# A minibinder against a chagasin-like β-sheet

The surface covered by the binder was the edge of a β-sheet, with its adjoining face and loops, on a proteinase inhibitor I42 chagasin domain-containing protein from Mycobacteroides. All structures and binding outcomes described here were computed, and none was measured.

Target sequence: MRGWGLAVLLVGAVGCSSPVEQVSPSRTPVSSPGADVVATDFDNGGRVQLRVGQVFDIVLADDYETTNCQWHDKNGYDWAVLQPLGSLYDPHKKPPDGSQNATYTSRFTAKGPGAVHVTLSEEDNAYPPRVARSFSIDVDVTTESVNS

Starting binder, 74 residues: MKKKKKYKYLVEVFYKEGGKEKKVKFVFDDDDDDDDDELLELLEFLSKKEVLFVRIDGGKNSESLFEEILRFFR

Here is the predicted structure of the unmutated complex.
Amino acid sequence: MRGWGLAVLLVGAVGCSSPVEQVSPSRTPVSSPGADVVATDFDNGGRVQLRVGQVFDIVLADDYETTNCQWHDKNGYDWAVLQPLGSLYDPHKKPPDGSQNATYTSRFTAKGPGAVHVTLSEEDNAYPPRVARSFSIDVDVTTESVNS
Amino acid sequence: MKKKKKYKYLVEVFYKEGGKEKKVKFVFDDDDDDDDDELLELLEFLSKKEVLFVRIDGGKNSESLFEEILRFFR
């Protein structure tokens, strides 16, 4: 009956609502209809390779209705390489690992060859806003479209 | 006495007009019946403005809306 439990208790979600729960992280691929390439919370700090014309989604755990924090795209990258199309907060689509009750999706299209660094920031409504979480990914876009 | 939100989803359109960045919101109340008029108004707006991107605070069927709106920009 013992020897388990609360090894990792401290959820340091500062500047937003209260911490949610203790959960073991899981590596579960997430499909996003209409996207050719999908990155998730697991890909934070990583990189992805796209071909010109591909649609790329970043799909993150979210719970705006509980936390009052929203994901924002900082938009500082070169839109001639990677163009943002829009974002969706979906209160009915949960991340596969069950870490939160909803998902946030940011969708892009690869416009031209190059490399960009994408940064998303989950912020509260305070002044100045506090950052609860951040996500970043390096994106390389090439004109090569086939594996062969 | 707390009521849930009145709309099914909210679409924020960020656009450029006269060299300035602007934002407009479209509210969708029902996903089954009369959304066609509101959707047509949104699509007409997207076709006439220099749209930068859209932000959707979704509800039921919001993935279909996301797909439909974003096809417009491809």

The binder's third strand paired with the target's edge strand, with backbone hydrogen bonds running from Val54, Ile56 and Gly58 to target Leu85, Ser87 and Tyr89. Its second helix lay alongside, placing Phe66 against target Gly86, Ser87, Leu88 and Arg107, and Leu70 against target Leu85 and Arg107. Binder Glu63 and Glu67 formed salt bridges with target Lys93 and Arg107, respectively. Each trial mutated the best design so far and was compared with it.

## The paired strand and the helix beside it

In trial 1, lysine in place of Glu67 was predicted to reduce affinity. The helix lost its salt bridge to target Arg107, which the lysine only grazed. Putting one positive charge near another probably outweighed the new packing of binder Phe53 and Phe73 on target Pro84 and Leu85, respectively.

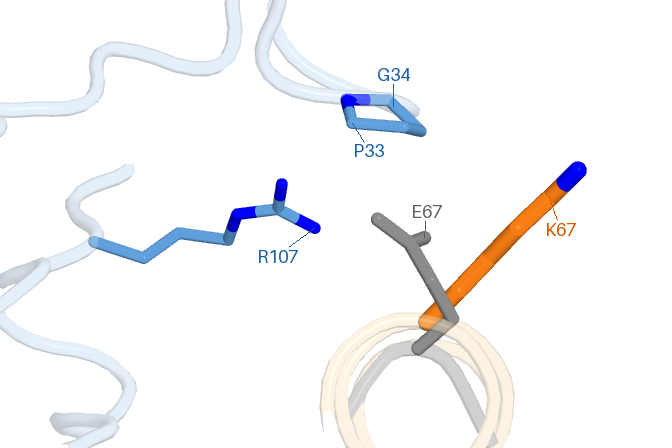
Lysine in place of Glu67 near target Pro33, Gly34 and Arg107, with the old side chain gray, the new one orange and target residues blue. Each close-up shows one of several predicted models, with close polar atoms joined by dashes; the text follows the consensus of the predictions, so the two can differ.

The trial 2 variant, with threonine in place of Val54, showed poorer predicted binding. This strand position kept its backbone hydrogen bond to target Ser87 but lost the one to Leu85. Threonine resembles valine in shape, so its polar hydroxyl may have been what unsettled the pairing.

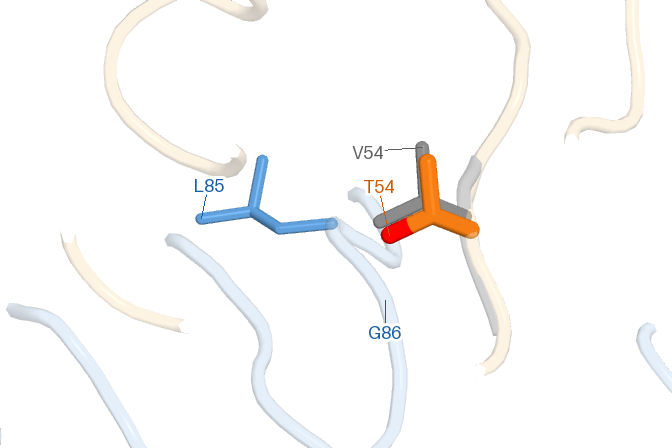
Threonine in place of Val54, beside target Leu85 and Gly86.

Trial 3 put methionine in place of Arg55 and leucine in place of Phe66; in short, the prediction was far worse. No reliable bound arrangement emerged. The mutations removed both a side chain that hydrogen-bonded to the backbone of target Trp71 and the ring lying across target Gly86 to Leu88, and their effects could not be separated.

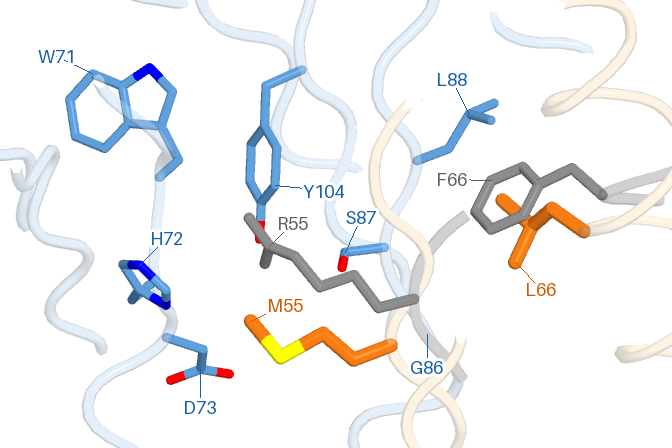
Methionine in place of Arg55 and leucine in place of Phe66, with target Trp71, His72 and Gly86 to Leu88.

In trial 4, glutamates in place of Phe53 and Leu70 were predicted to weaken binding. Phe53 had only brushed the target, whereas Glu53 hydrogen-bonded to target His72 and the backbone of Asp73. Glu70 still packed on target Leu85 but no longer on Arg107. The binder shifted, losing the salt bridges of Glu63 and Glu67 and the bond from Val54 to target Leu85. The new polar contacts apparently did not compensate.

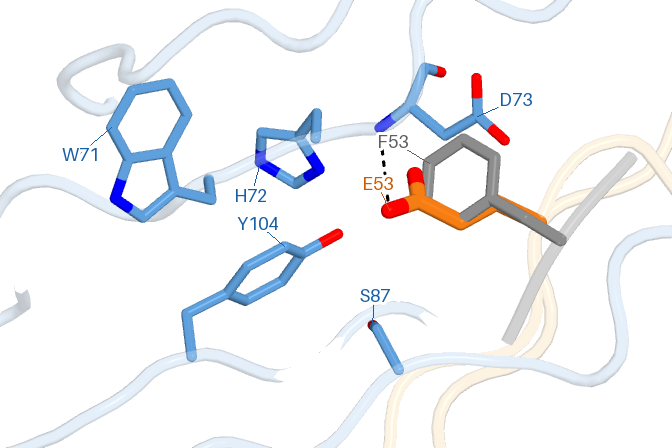
Glutamate in place of Phe53 near target Trp71, His72 and Asp73, with the old binder overlaid on the new pose.

With tryptophan in place of Arg55, trial 5 showed poorer computed binding. The indole packed on target Ser87 and Tyr89, but the hydrogen bond to the backbone of target Trp71 disappeared. Arginine's long reach and polar tip seemed to suit this strand position better than aromatic bulk.

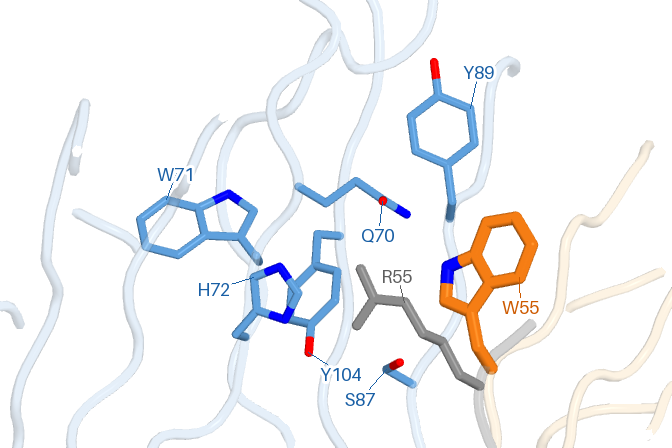
Tryptophan in place of Arg55, among target Gln70, Trp71, Ser87 and Tyr89.

For methionine in place of Phe66 and glutamine in place of Glu67, in trial 6, the predicted verdict was much worse. The binder could not be placed with confidence. The helix had lost both the aromatic ring and the negative charge with which it met target Arg107, and either loss could have contributed.

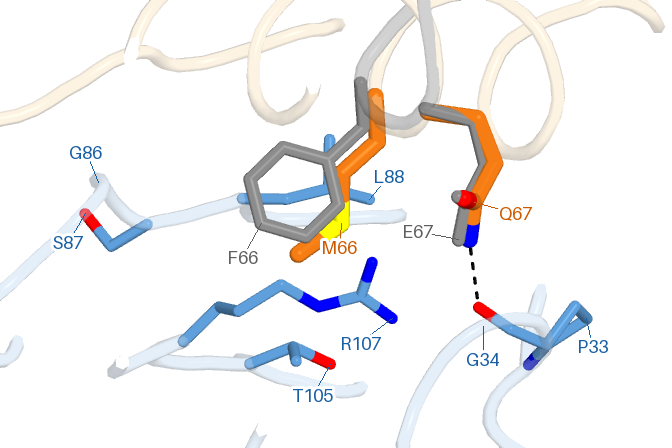
Methionine in place of Phe66 and glutamine in place of Glu67, near target Ser87, Leu88 and Arg107.

In trial 7, proline in place of Leu52 and glycine in place of Glu67 were predicted to roughly preserve affinity. The strand's packing on target Trp79 and the helix's salt bridge to target Arg107 both vanished, and neither new residue made a stable contact. However, the binder adopted a different pose, so this did not show that those contacts were dispensable in the original one. The mutations were not retained.

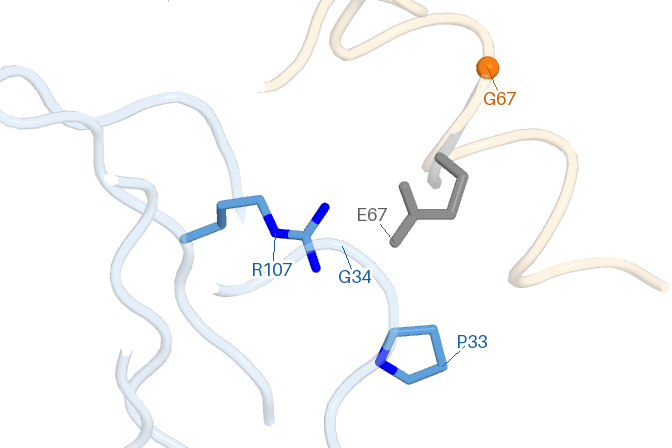
Glycine in place of Glu67, with target Pro33, Gly34 and Arg107.

The trial 8 variant, with isoleucines in place of Lys5 and Val54, showed weaker predicted binding and no dependable pose. Lys5, in a loop, had only skimmed target Glu65, whereas Val54 paired with the edge strand. Since threonine had also fared poorly at position 54, a close fit for valine was plausible, though the mutation at Lys5 could have contributed.

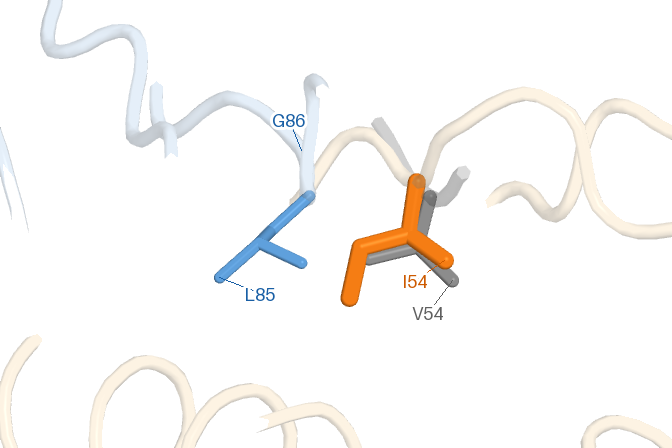
Isoleucine in place of Val54, beside target Leu85 and Gly86.

## The second helix and the binder's tail

In a word, aspartate in place of Arg74 was predicted to be neutral in trial 9. The terminal arginine had lain loosely near target Gly34 and Val55, and aspartate made no lasting contact. With little to lose, the position apparently tolerated charge reversal. The mutation was not kept.

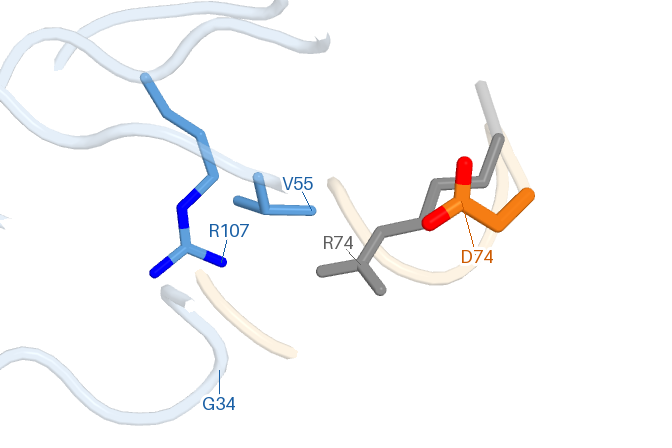
Aspartate in place of Arg74, with target Gly34, Val55 and Arg107.

In trial 10, methionine in place of Phe66 was predicted to reduce affinity sharply. This mutation alone left the complex without a trustworthy pose. The broad, rigid ring probably covered the small target residues Gly86 and Ser87, and met Leu88 and Arg107, better than a narrow, flexible chain could.

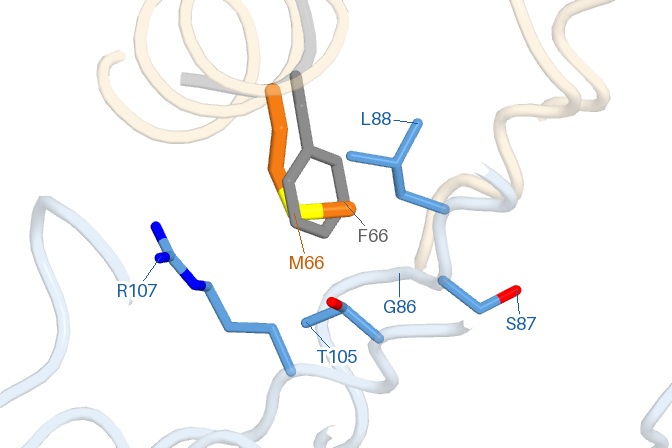
Methionine in place of Phe66, facing target Gly86 to Leu88, Thr105 and Arg107.

With leucine in place of Phe66 and lysine in place of Glu67, trial 11 showed far poorer modelled binding. Again no convincing complex formed. Lysine had already been unfavorable alone, and the larger decline here suggested that leucine, although hydrophobic, was a poor substitute for the ring beside target Arg107.

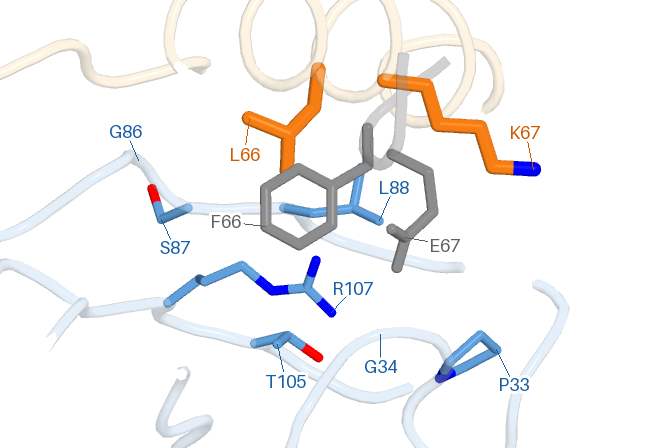
Leucine in place of Phe66 and lysine in place of Glu67, near target Ser87, Leu88 and Arg107.

Trial 12 combined methionine in place of Phe66 with leucine in place of Glu67, and the prediction was, in a word, worse. Met66 packed on target Ser87, Leu88 and Arg107 but missed Gly86. Leu67 exchanged the salt bridge for packing on target Pro33. That nonpolar contact may explain why the decline was milder than with Met66 alone.

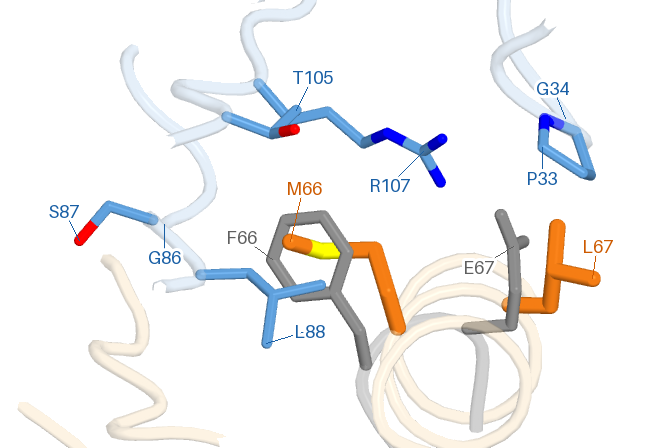
Methionine in place of Phe66 and leucine in place of Glu67, with target Pro33, Leu88 and Arg107.

## The loops flanking the sheet

In trial 13, tyrosine in place of Lys3 was predicted to enhance affinity. Lys3 had made no consistent contact, and the tyrosine only brushed target Tyr64 and Glu65. The benefit may have been indirect, because binder Asp57 now hydrogen-bonded to and packed on target Tyr64. Binder Phe73 also packed on target Leu85, but had done so in several less favorable variants too. The variant became the best design so far, and Tyr3 was carried forward.

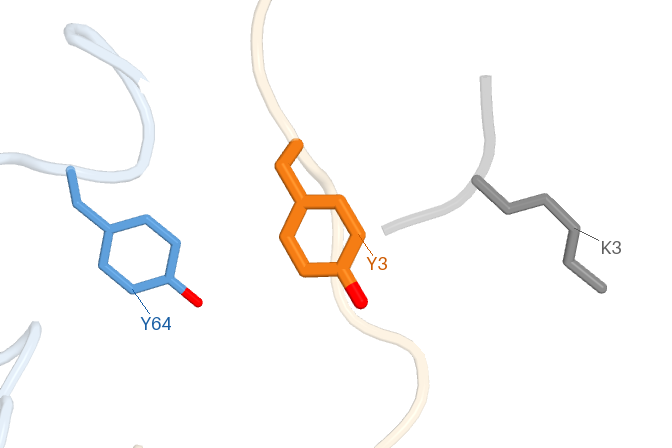
Tyrosine in place of Lys3 near target Tyr64, with the old binder overlaid on the new pose.

The trial 14 variant, with leucine in place of Gly59, showed much poorer predicted binding and no well-defined pose. The glycine, in the loop just beyond the paired strand, had lightly touched target Asp90, Pro91 and His92. Leucine may have crowded that target loop or disfavored a backbone turn that glycine readily adopts.

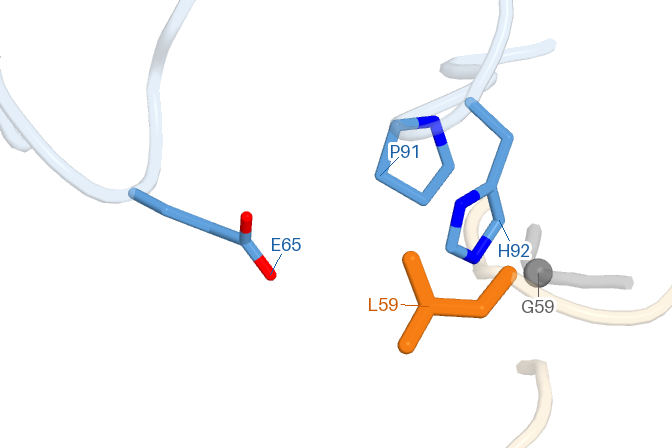
Leucine in place of Gly59 near target Glu65, Pro91 and His92, with the variant overlaid on the earlier pose.

## The helix end and the termini

For methionine in place of Leu70 and leucine in place of Phe73, in trial 15, the computed outcome was far better. Met70 kept the packing on target Leu85 and Arg107 and extended it to Gly86, which binder Phe66 ceased to contact. Leu73 only grazed target Leu85, where the ring had packed. Binder Ser62 lost contact with target Leu88, while binder Arg74 gained a hydrogen bond to the backbone of target Gly53 and packing on Val55. A flexible methionine and a smaller neighbor may have let the helix end settle against the sheet, but neither mutation was tested alone. Both were carried forward.

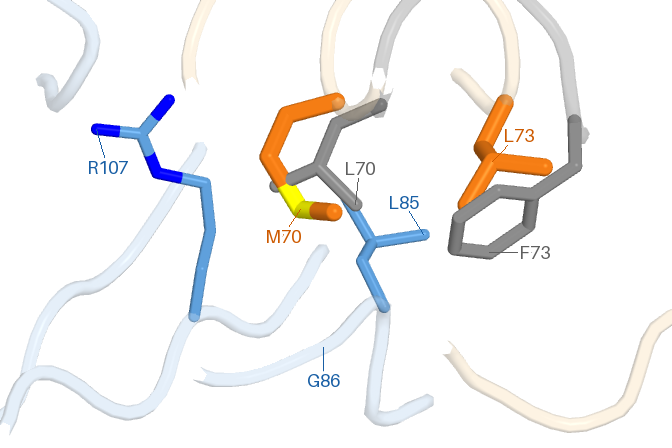
Methionine in place of Leu70 and leucine in place of Phe73, against target Leu85, Gly86 and Arg107.

In trial 16, glutamine in place of Met1 and alanine in place of Val11 were predicted to leave affinity about the same. Neither the terminus nor this position in the first strand engaged the target steadily, before or after, which probably explained the tolerance. Binder Phe53 gained packing on target Leu85 without evident benefit, and the mutations were not adopted.

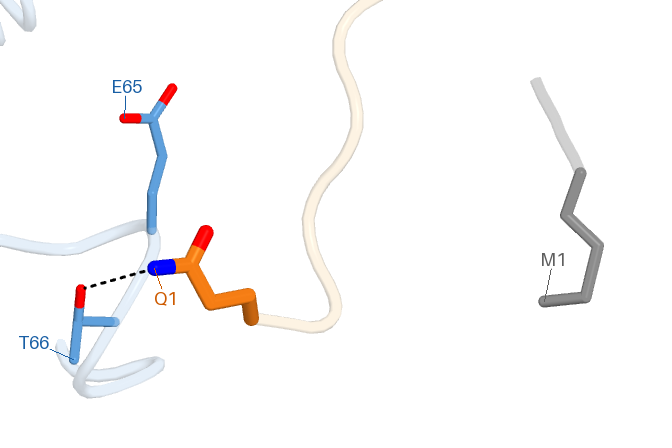
Glutamine in place of Met1 near target Glu65 and Thr66, with the old binder overlaid on the new pose.

With glutamine in place of Arg74, trial 17 showed essentially unchanged predicted binding. Glutamine gave up the contacts with target Gly53 and Val55 and packed on target Leu85 instead. The arginine's recently gained contacts therefore seemed replaceable, although arginine was retained.

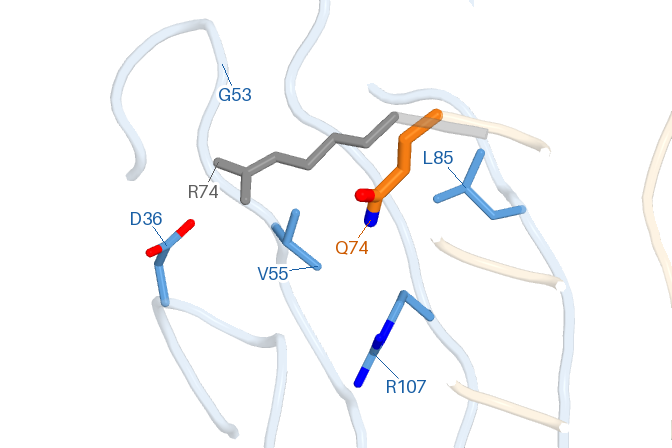
Glutamine in place of Arg74, with target Gly53, Val55 and Leu85.

## The interface as a whole

The best design overall came from trial 15 and carried Tyr3, Met70 and Leu73. It was predicted to bind far better than the starting design, with a confidently modelled interface.

Final binder sequence: MKYKKKYKYLVEVFYKEGGKEKKVKFVFDDDDDDDDDELLELLEFLSKKEVLFVRIDGGKNSESLFEEIMRFLR

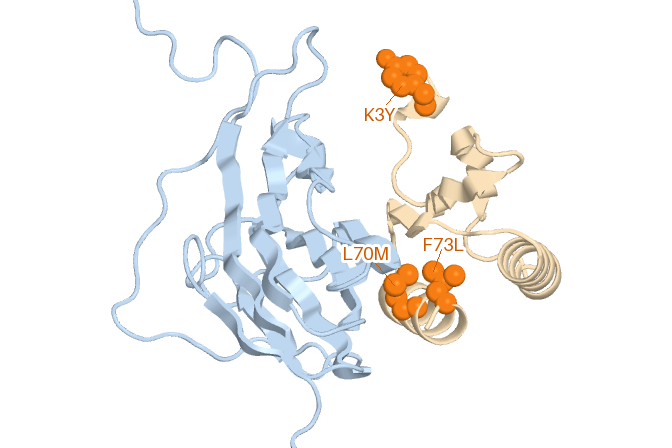
The final complex, with the target pale blue, the binder pale orange and side chains that differ from the start as orange spheres.

The predictions favored a binder that extended the target's sheet, pairing Val54, Ile56 and Gly58 with the edge from target Leu85 to Tyr89. Along this strand they preferred valine at position 54, arginine at 55 to reach the backbone of target Trp71, and glycine just beyond at 59. Binder Leu52 and Phe53 provided nonpolar cover for target Trp79.

On the helix, the clearest preference was for the aromatic ring of Phe66, which finally lay against target Ser87, Leu88, Thr105 and Arg107. The predictions also favored glutamate at 67 opposite target Arg107, and methionine at 70 over target Leu85 and Gly86, together with leucine at 73. Binder Glu63 retained its salt bridge to target Lys93, despite lying near the like-charged Asp90, but was never varied. Tyrosine was preferred to lysine at binder position 3, while positions 1, 11 and 74 tolerated the mutations tried.

The models disfavored aliphatic replacements for Phe66, lysine at 67, threonine at 54, tryptophan at 55, leucine at 59 and paired glutamates at 53 and 70. New contacts were generally a poor exchange when they cost the strand pairing or the helix's packing beside target Arg107.